# Editing a minibinder against a NO VEIN C-terminal domain

The surface this binder covered combined a helix bearing aromatic, aliphatic and charged side chains, a loop rich in glycine and proline, and a strand with backbone available for pairing. It belongs to the Protein NO VEIN C-terminal domain-containing protein from Pinguiochrysidaceae, and the sequence used may be just one domain.

Target: MGLGSGLDPRDKWKLGRWGEALVYEVLLARAAPGAKVRWMNAIEETRAPYDLLVETPEGNGRWRTTFIEVKTTAHPDKNVFEVSPAEYEFFQTGFQGGGSGNFHLYRVYANLAGAAGGVPRPRIVVVTDVARALELKAVKLCLAVMR

Starting binder: SEEEKTEYYNLRKIFKRPFQFVLDELKKEKKKKGDDDEELDEDIKEVEELKEKMMKIFEDGNGPITLRYDKKKKILEMPHEPNKDKKFKVKEKQ

The 94-residue minibinder laid its first helix against the target's helix, its second beside the loop, and its third strand along the target's strand. All structures and binding outcomes here were computed, and none were measured. Each variant was compared with the parent sequence, meaning the best design up to that point.

## L50V

L50V, in the binder's second helix, was predicted to bind far worse and was dropped. Leu50 had rested against target Leu112, and with valine the model could not place the binder reliably. Valine is shorter and less suited to helices, either of which could explain the loss.

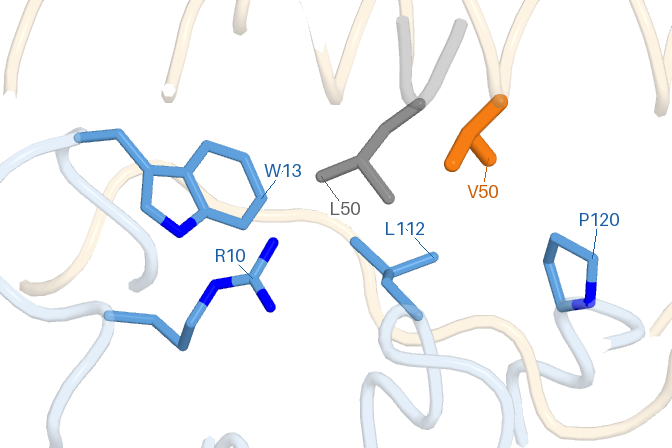
L50V laid onto the parent sequence's pose, with the old side chain gray, the new one orange, and target residues including Trp13, Leu112 and Pro120 blue. The close-ups each come from a single predicted structure, whose polar contacts are dashed; the text follows the consensus of the predictions, so the two can differ.

## M78F

With M78F in the third strand, the design was predicted to bind better, and it became the parent sequence. Methionine had touched target Arg121 and Pro122, while phenylalanine kept only Pro122. Elsewhere, binder Asp43 gained a salt bridge to target Arg10 and binder Lys74 a hydrogen bond to target Thr128, though the second helix lost some loop packing. The rigid ring may have helped by adjusting how the binder sat.

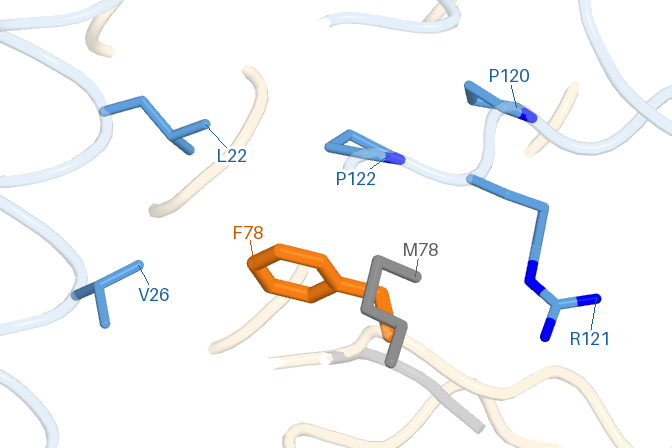
M78F beside target Leu22, Val26, Arg121 and Pro122.

## F78I

At the same position, F78I made binding less likely, by the model. Isoleucine only grazed target Pro122, and nearby binder Leu76 lost its packing against target Arg30 and Val126. A compact, branched side chain probably filled the space less well than Phe78, which stayed.

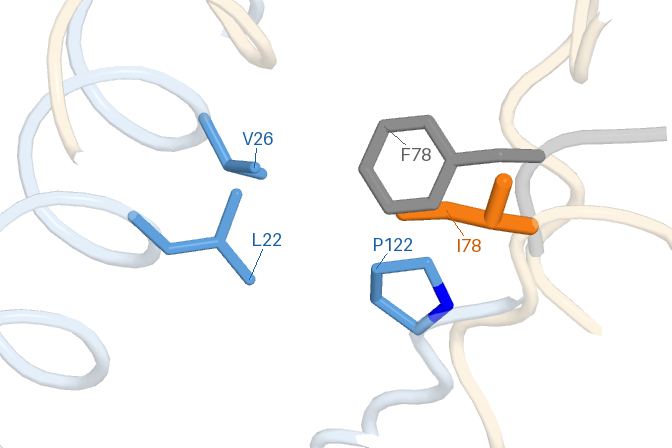
F78I with target Leu22, Val26 and Pro122.

## F19Y

F19Y added a hydroxyl in the first helix, and predicted binding was far worse. Phe19 had sat among target Leu3, Trp18 and Leu112, whereas the variant had no dependable pose. That greasy patch may not accommodate an extra polar group. Phe19 was kept.

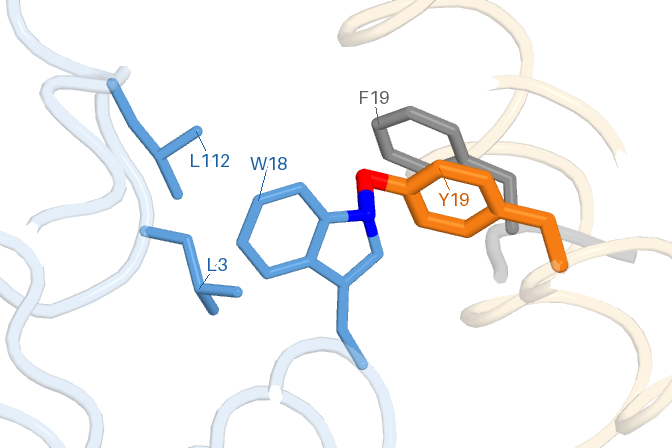
F19Y among target Leu3, Trp18 and Leu112.

## F21E

The model rated F21E, also in the first helix, far less likely to bind, so it was discarded. The ring had lain against target Arg17, Ala21 and Trp39, and no convincing complex formed without it. Glutamate can pair with arginine, but that apparently could not replace broad nonpolar contact.

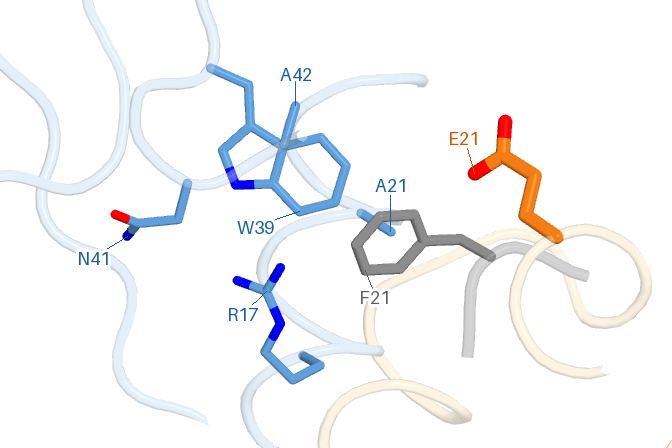
F21E laid onto the parent sequence's pose, near target Arg17, Ala21 and Trp39.

## L40Q/F78Y

Together, L40Q in the second helix and F78Y in the third strand were predicted to bind worse, and neither was kept. Leu40's faint contact with target Arg10 disappeared. The binder shifted, and Tyr78 brushed target Val126 instead of resting on Pro122. The hydroxyl may have been unwelcome, but the two effects cannot be separated.

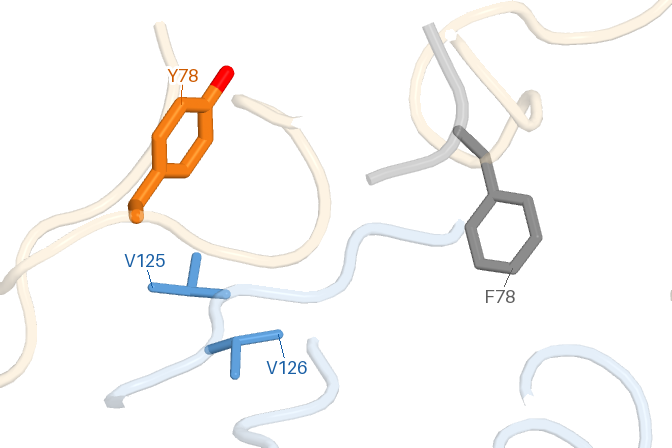
F78Y near target Val125 and Val126, with the old binder laid onto the new pose.

## D43N/L76D

D43N/L76D was far less likely to bind, by the model, and was set aside. In the second helix, Asp43 had formed salt bridges with target Arg10 and Lys14. In the third strand, Leu76 had contacted target Arg30, Tyr106, Ile124 and Val126 while pairing with Ile124's backbone. The variant could not be docked with confidence, perhaps because of the lost charge, the new charge in a largely nonpolar site, or both.

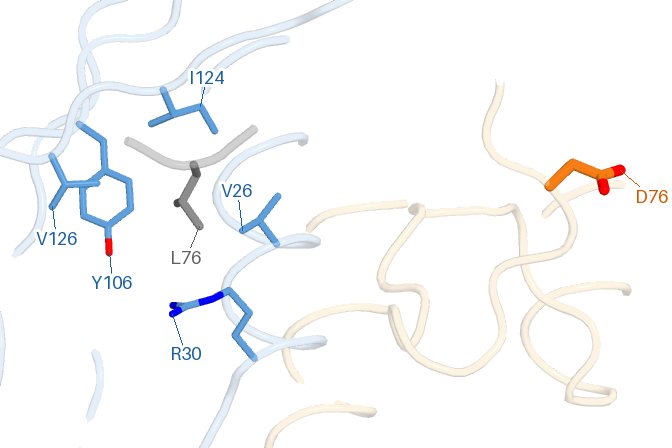
L76D laid onto the parent sequence's pose, among target Arg30, Tyr106, Ile124 and Val126.

## I57V

Trimming a second-helix side chain with I57V gave better predicted binding and a new parent sequence. Both residues touched target Val119. Binder His80 regained contact with target Arg121, while other contacts went, including a salt bridge from binder Glu39 to target Arg10. These changes do not clearly explain the gain.

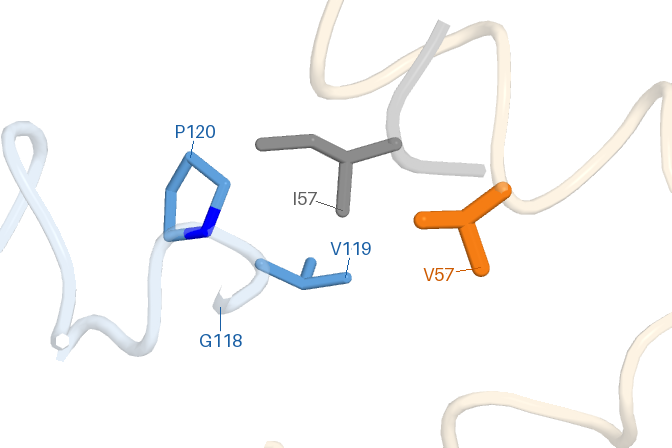
I57V beside target Gly118, Val119 and Pro120.

## D43H

D43H was predicted to bind far worse and was not retained. In the current parent sequence, Asp43 formed a salt bridge with target Lys12. Mostly neutral histidine left the binder without a reliable placement, suggesting that negative charge mattered beside this lysine-rich loop.

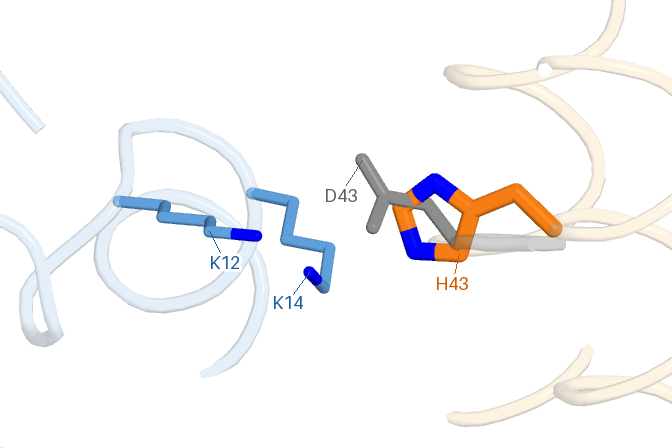
D43H laid onto the parent sequence's pose, near target Lys12 and Lys14.

## D43F

Binding was also far less likely with D43F, by the model. Phenylalanine cannot form the salt bridge to target Lys12, and the pose was again uncertain. Every replacement for Asp43 had removed its charge, although added bulk could also have hurt here. Aspartate stayed.

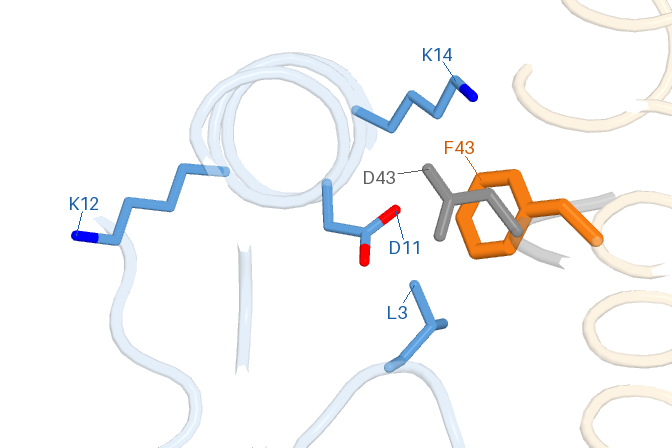
F43 from the D43F edit, with target Leu3, Asp11, Lys12 and Lys14.

## F15H

F15H, in the first helix, left predicted binding about the same. Phe15 had touched target Pro122, while histidine found no lasting partner, so that contact seemed to contribute little in this pose. The parent sequence kept Phe15.

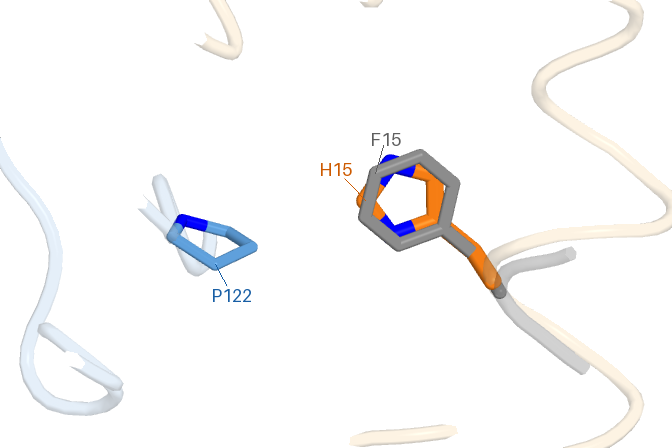
F15H beside target Pro122.

## P18A/H80F

P18A in the first helix, combined with H80F in the loop after the third strand, was predicted to bind far better. Both edits entered the parent sequence.

Pro18 had touched target Trp18, Ala21, Leu22 and Glu25, and alanine retained Ala21 and Leu22. Where His80 had met only target Arg121, Phe80 nestled against Val26, Pro122, Arg123 and Ile124 and made a backbone hydrogen bond with Pro122. The binder shifted and its strand pairing changed register, with binder Lys74 leaving target Val126 for Thr128. Binder Glu7 and Tyr9 also reached target Arg30.

Alanine may have regularized the helix by restoring the backbone NH that proline lacks, and phenylalanine may have anchored the loop. Neither was tested alone.

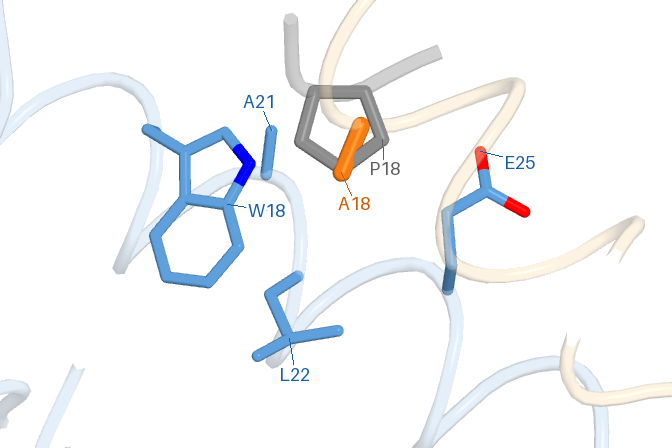
P18A with target Trp18, Ala21, Leu22 and Glu25.

## F15Y/F19Y

Adding hydroxyls to two first-helix rings, F15Y/F19Y, made the design far less likely to bind, by the model. Binder position 15 lost target Trp18 and Leu22 but kept Pro122, while position 19 lost target Leu112 but kept Trp18. The pose moved, and binder Tyr9 came away from target Ala29 and Arg30. F19Y had already been damaging alone, so F15Y's share is unknown. Both phenylalanines stayed.

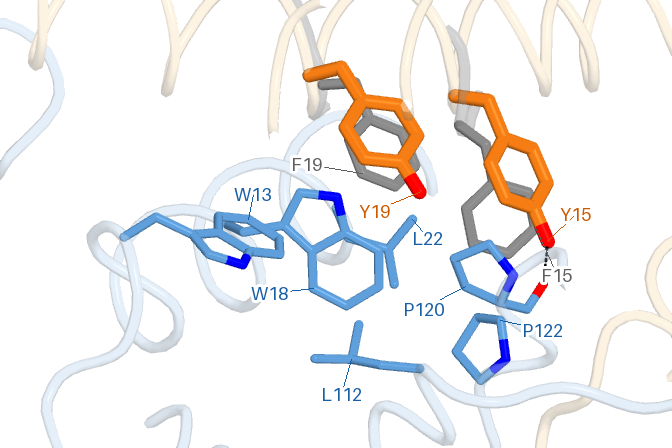
F15Y/F19Y near target Trp18, Leu22, Leu112 and Pro122.

## E46K

The charge reversal E46K, in the second helix, was predicted to bind about as well and was not adopted. Glu46's salt bridge to target Lys12 vanished, and lysine made no consistent contact. Exposed salt bridges often add little because water competes for both charges, which may have applied here.

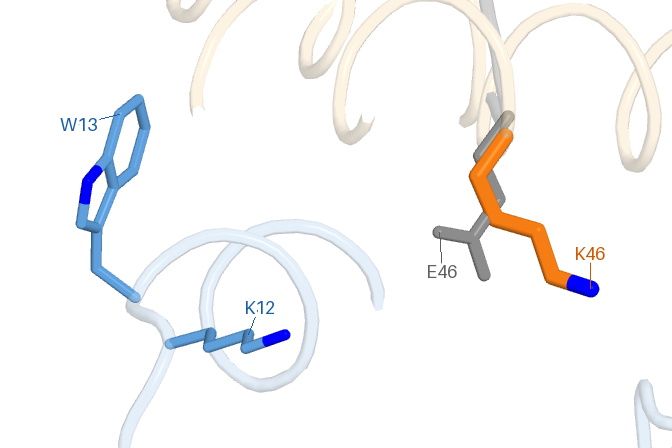
E46K beside target Lys12 and Trp13.

## Y69Q

Predicted binding worsened with Y69Q in the second strand, so Tyr69 remained. Tyrosine had only skimmed target Thr128, and glutamine had no stable contact. The binder moved, separating its Lys73 from target Ala138. So slight a direct contact explains little, though the ring may have supported the binder's own fold.

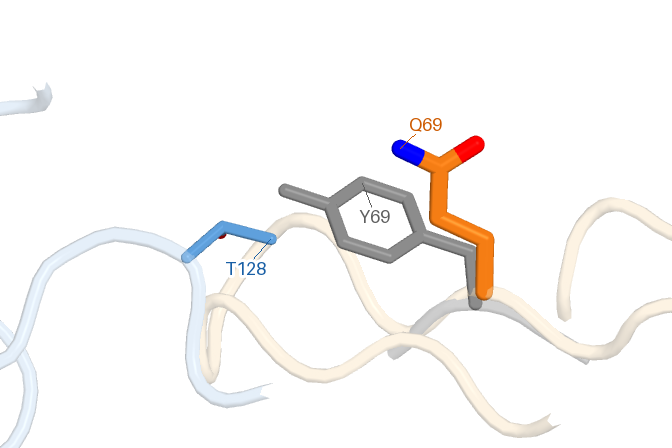
Y69Q near target Thr128.

## R17L

By the model, R17L in the first helix was about as likely to bind as the parent sequence, which stayed unchanged. Leucine gave up the salt bridge to target Glu25 but still leaned on that residue, and binder Val22 gained contact with target Arg17. Packing may have been enough here.

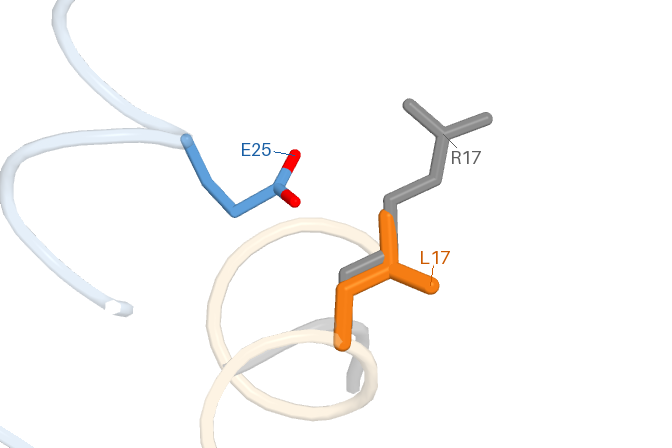
R17L beside target Glu25.

## L76N

L76N, in the third strand, was predicted to bind far worse and was dropped. Asparagine preserved the backbone hydrogen bond with target Val126 but lost leucine's packing against it. Binder Tyr9 also lost its hold on target Ala29 and Arg30. Consistent with the earlier variant containing L76D, this position appeared to need a nonpolar side chain as well as backbone pairing.

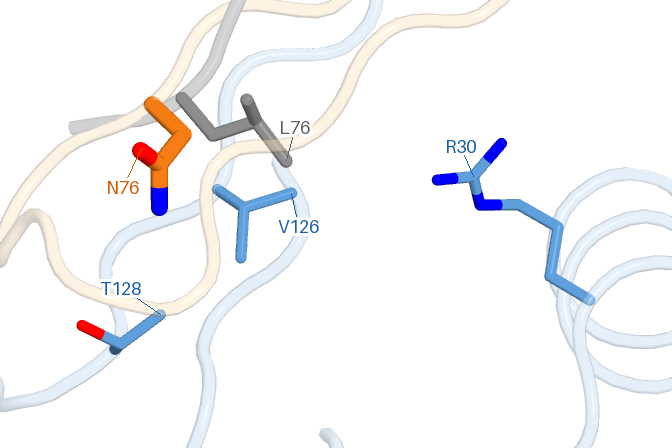
L76N with target Arg30, Val126 and Thr128.

## The resulting design

The best design carried P18A/I57V/M78F/H80F. It was predicted to bind far better than the start, with a confidently modelled interface.

Final binder: SEEEKTEYYNLRKIFKRAFQFVLDELKKEKKKKGDDDEELDEDIKEVEELKEKMMKVFEDGNGPITLRYDKKKKILEFPFEPNKDKKFKVKEKQ

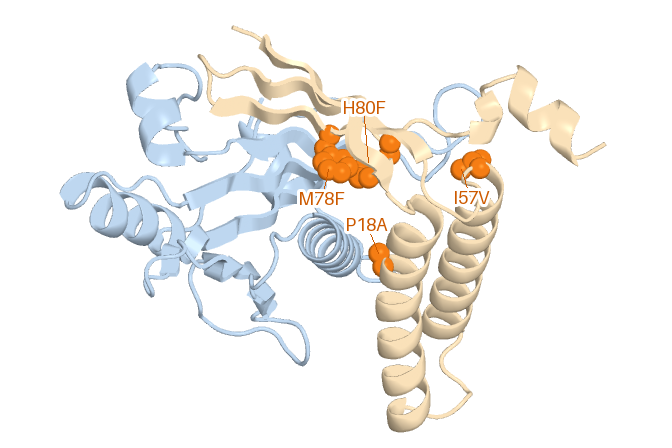
The whole final complex, with the target pale blue, the binder pale orange and side chains that differ from the start as orange spheres.

## What this target wants from a binder

Against the target's helix, the predictions favored nonpolar rings: binder Phe19 on target Trp18 and Leu112, and binder Phe21 on target Ala21 and Trp39. In the binder's second helix, they preferred leucine to valine at 50, valine to isoleucine at 57, and aspartate at 43. Those preferences were tested before the pose changed, after which Asp43 lay against target Trp13.

Along the target's strand, they favored backbone pairing backed by hydrophobic side chains, namely binder Leu76, Phe78 and Phe80, the last introduced together with the small Ala18. Binder Tyr69 was worth keeping despite its marginal contact, whereas the salt bridges from binder positions 17 and 46 were individually dispensable.

The predictions argued against a hydroxyl at binder position 19, an acid at 21, isoleucine at 78 and polar residues at 76. Above all, they favored keeping the target's nonpolar patches covered by well-fitting nonpolar side chains.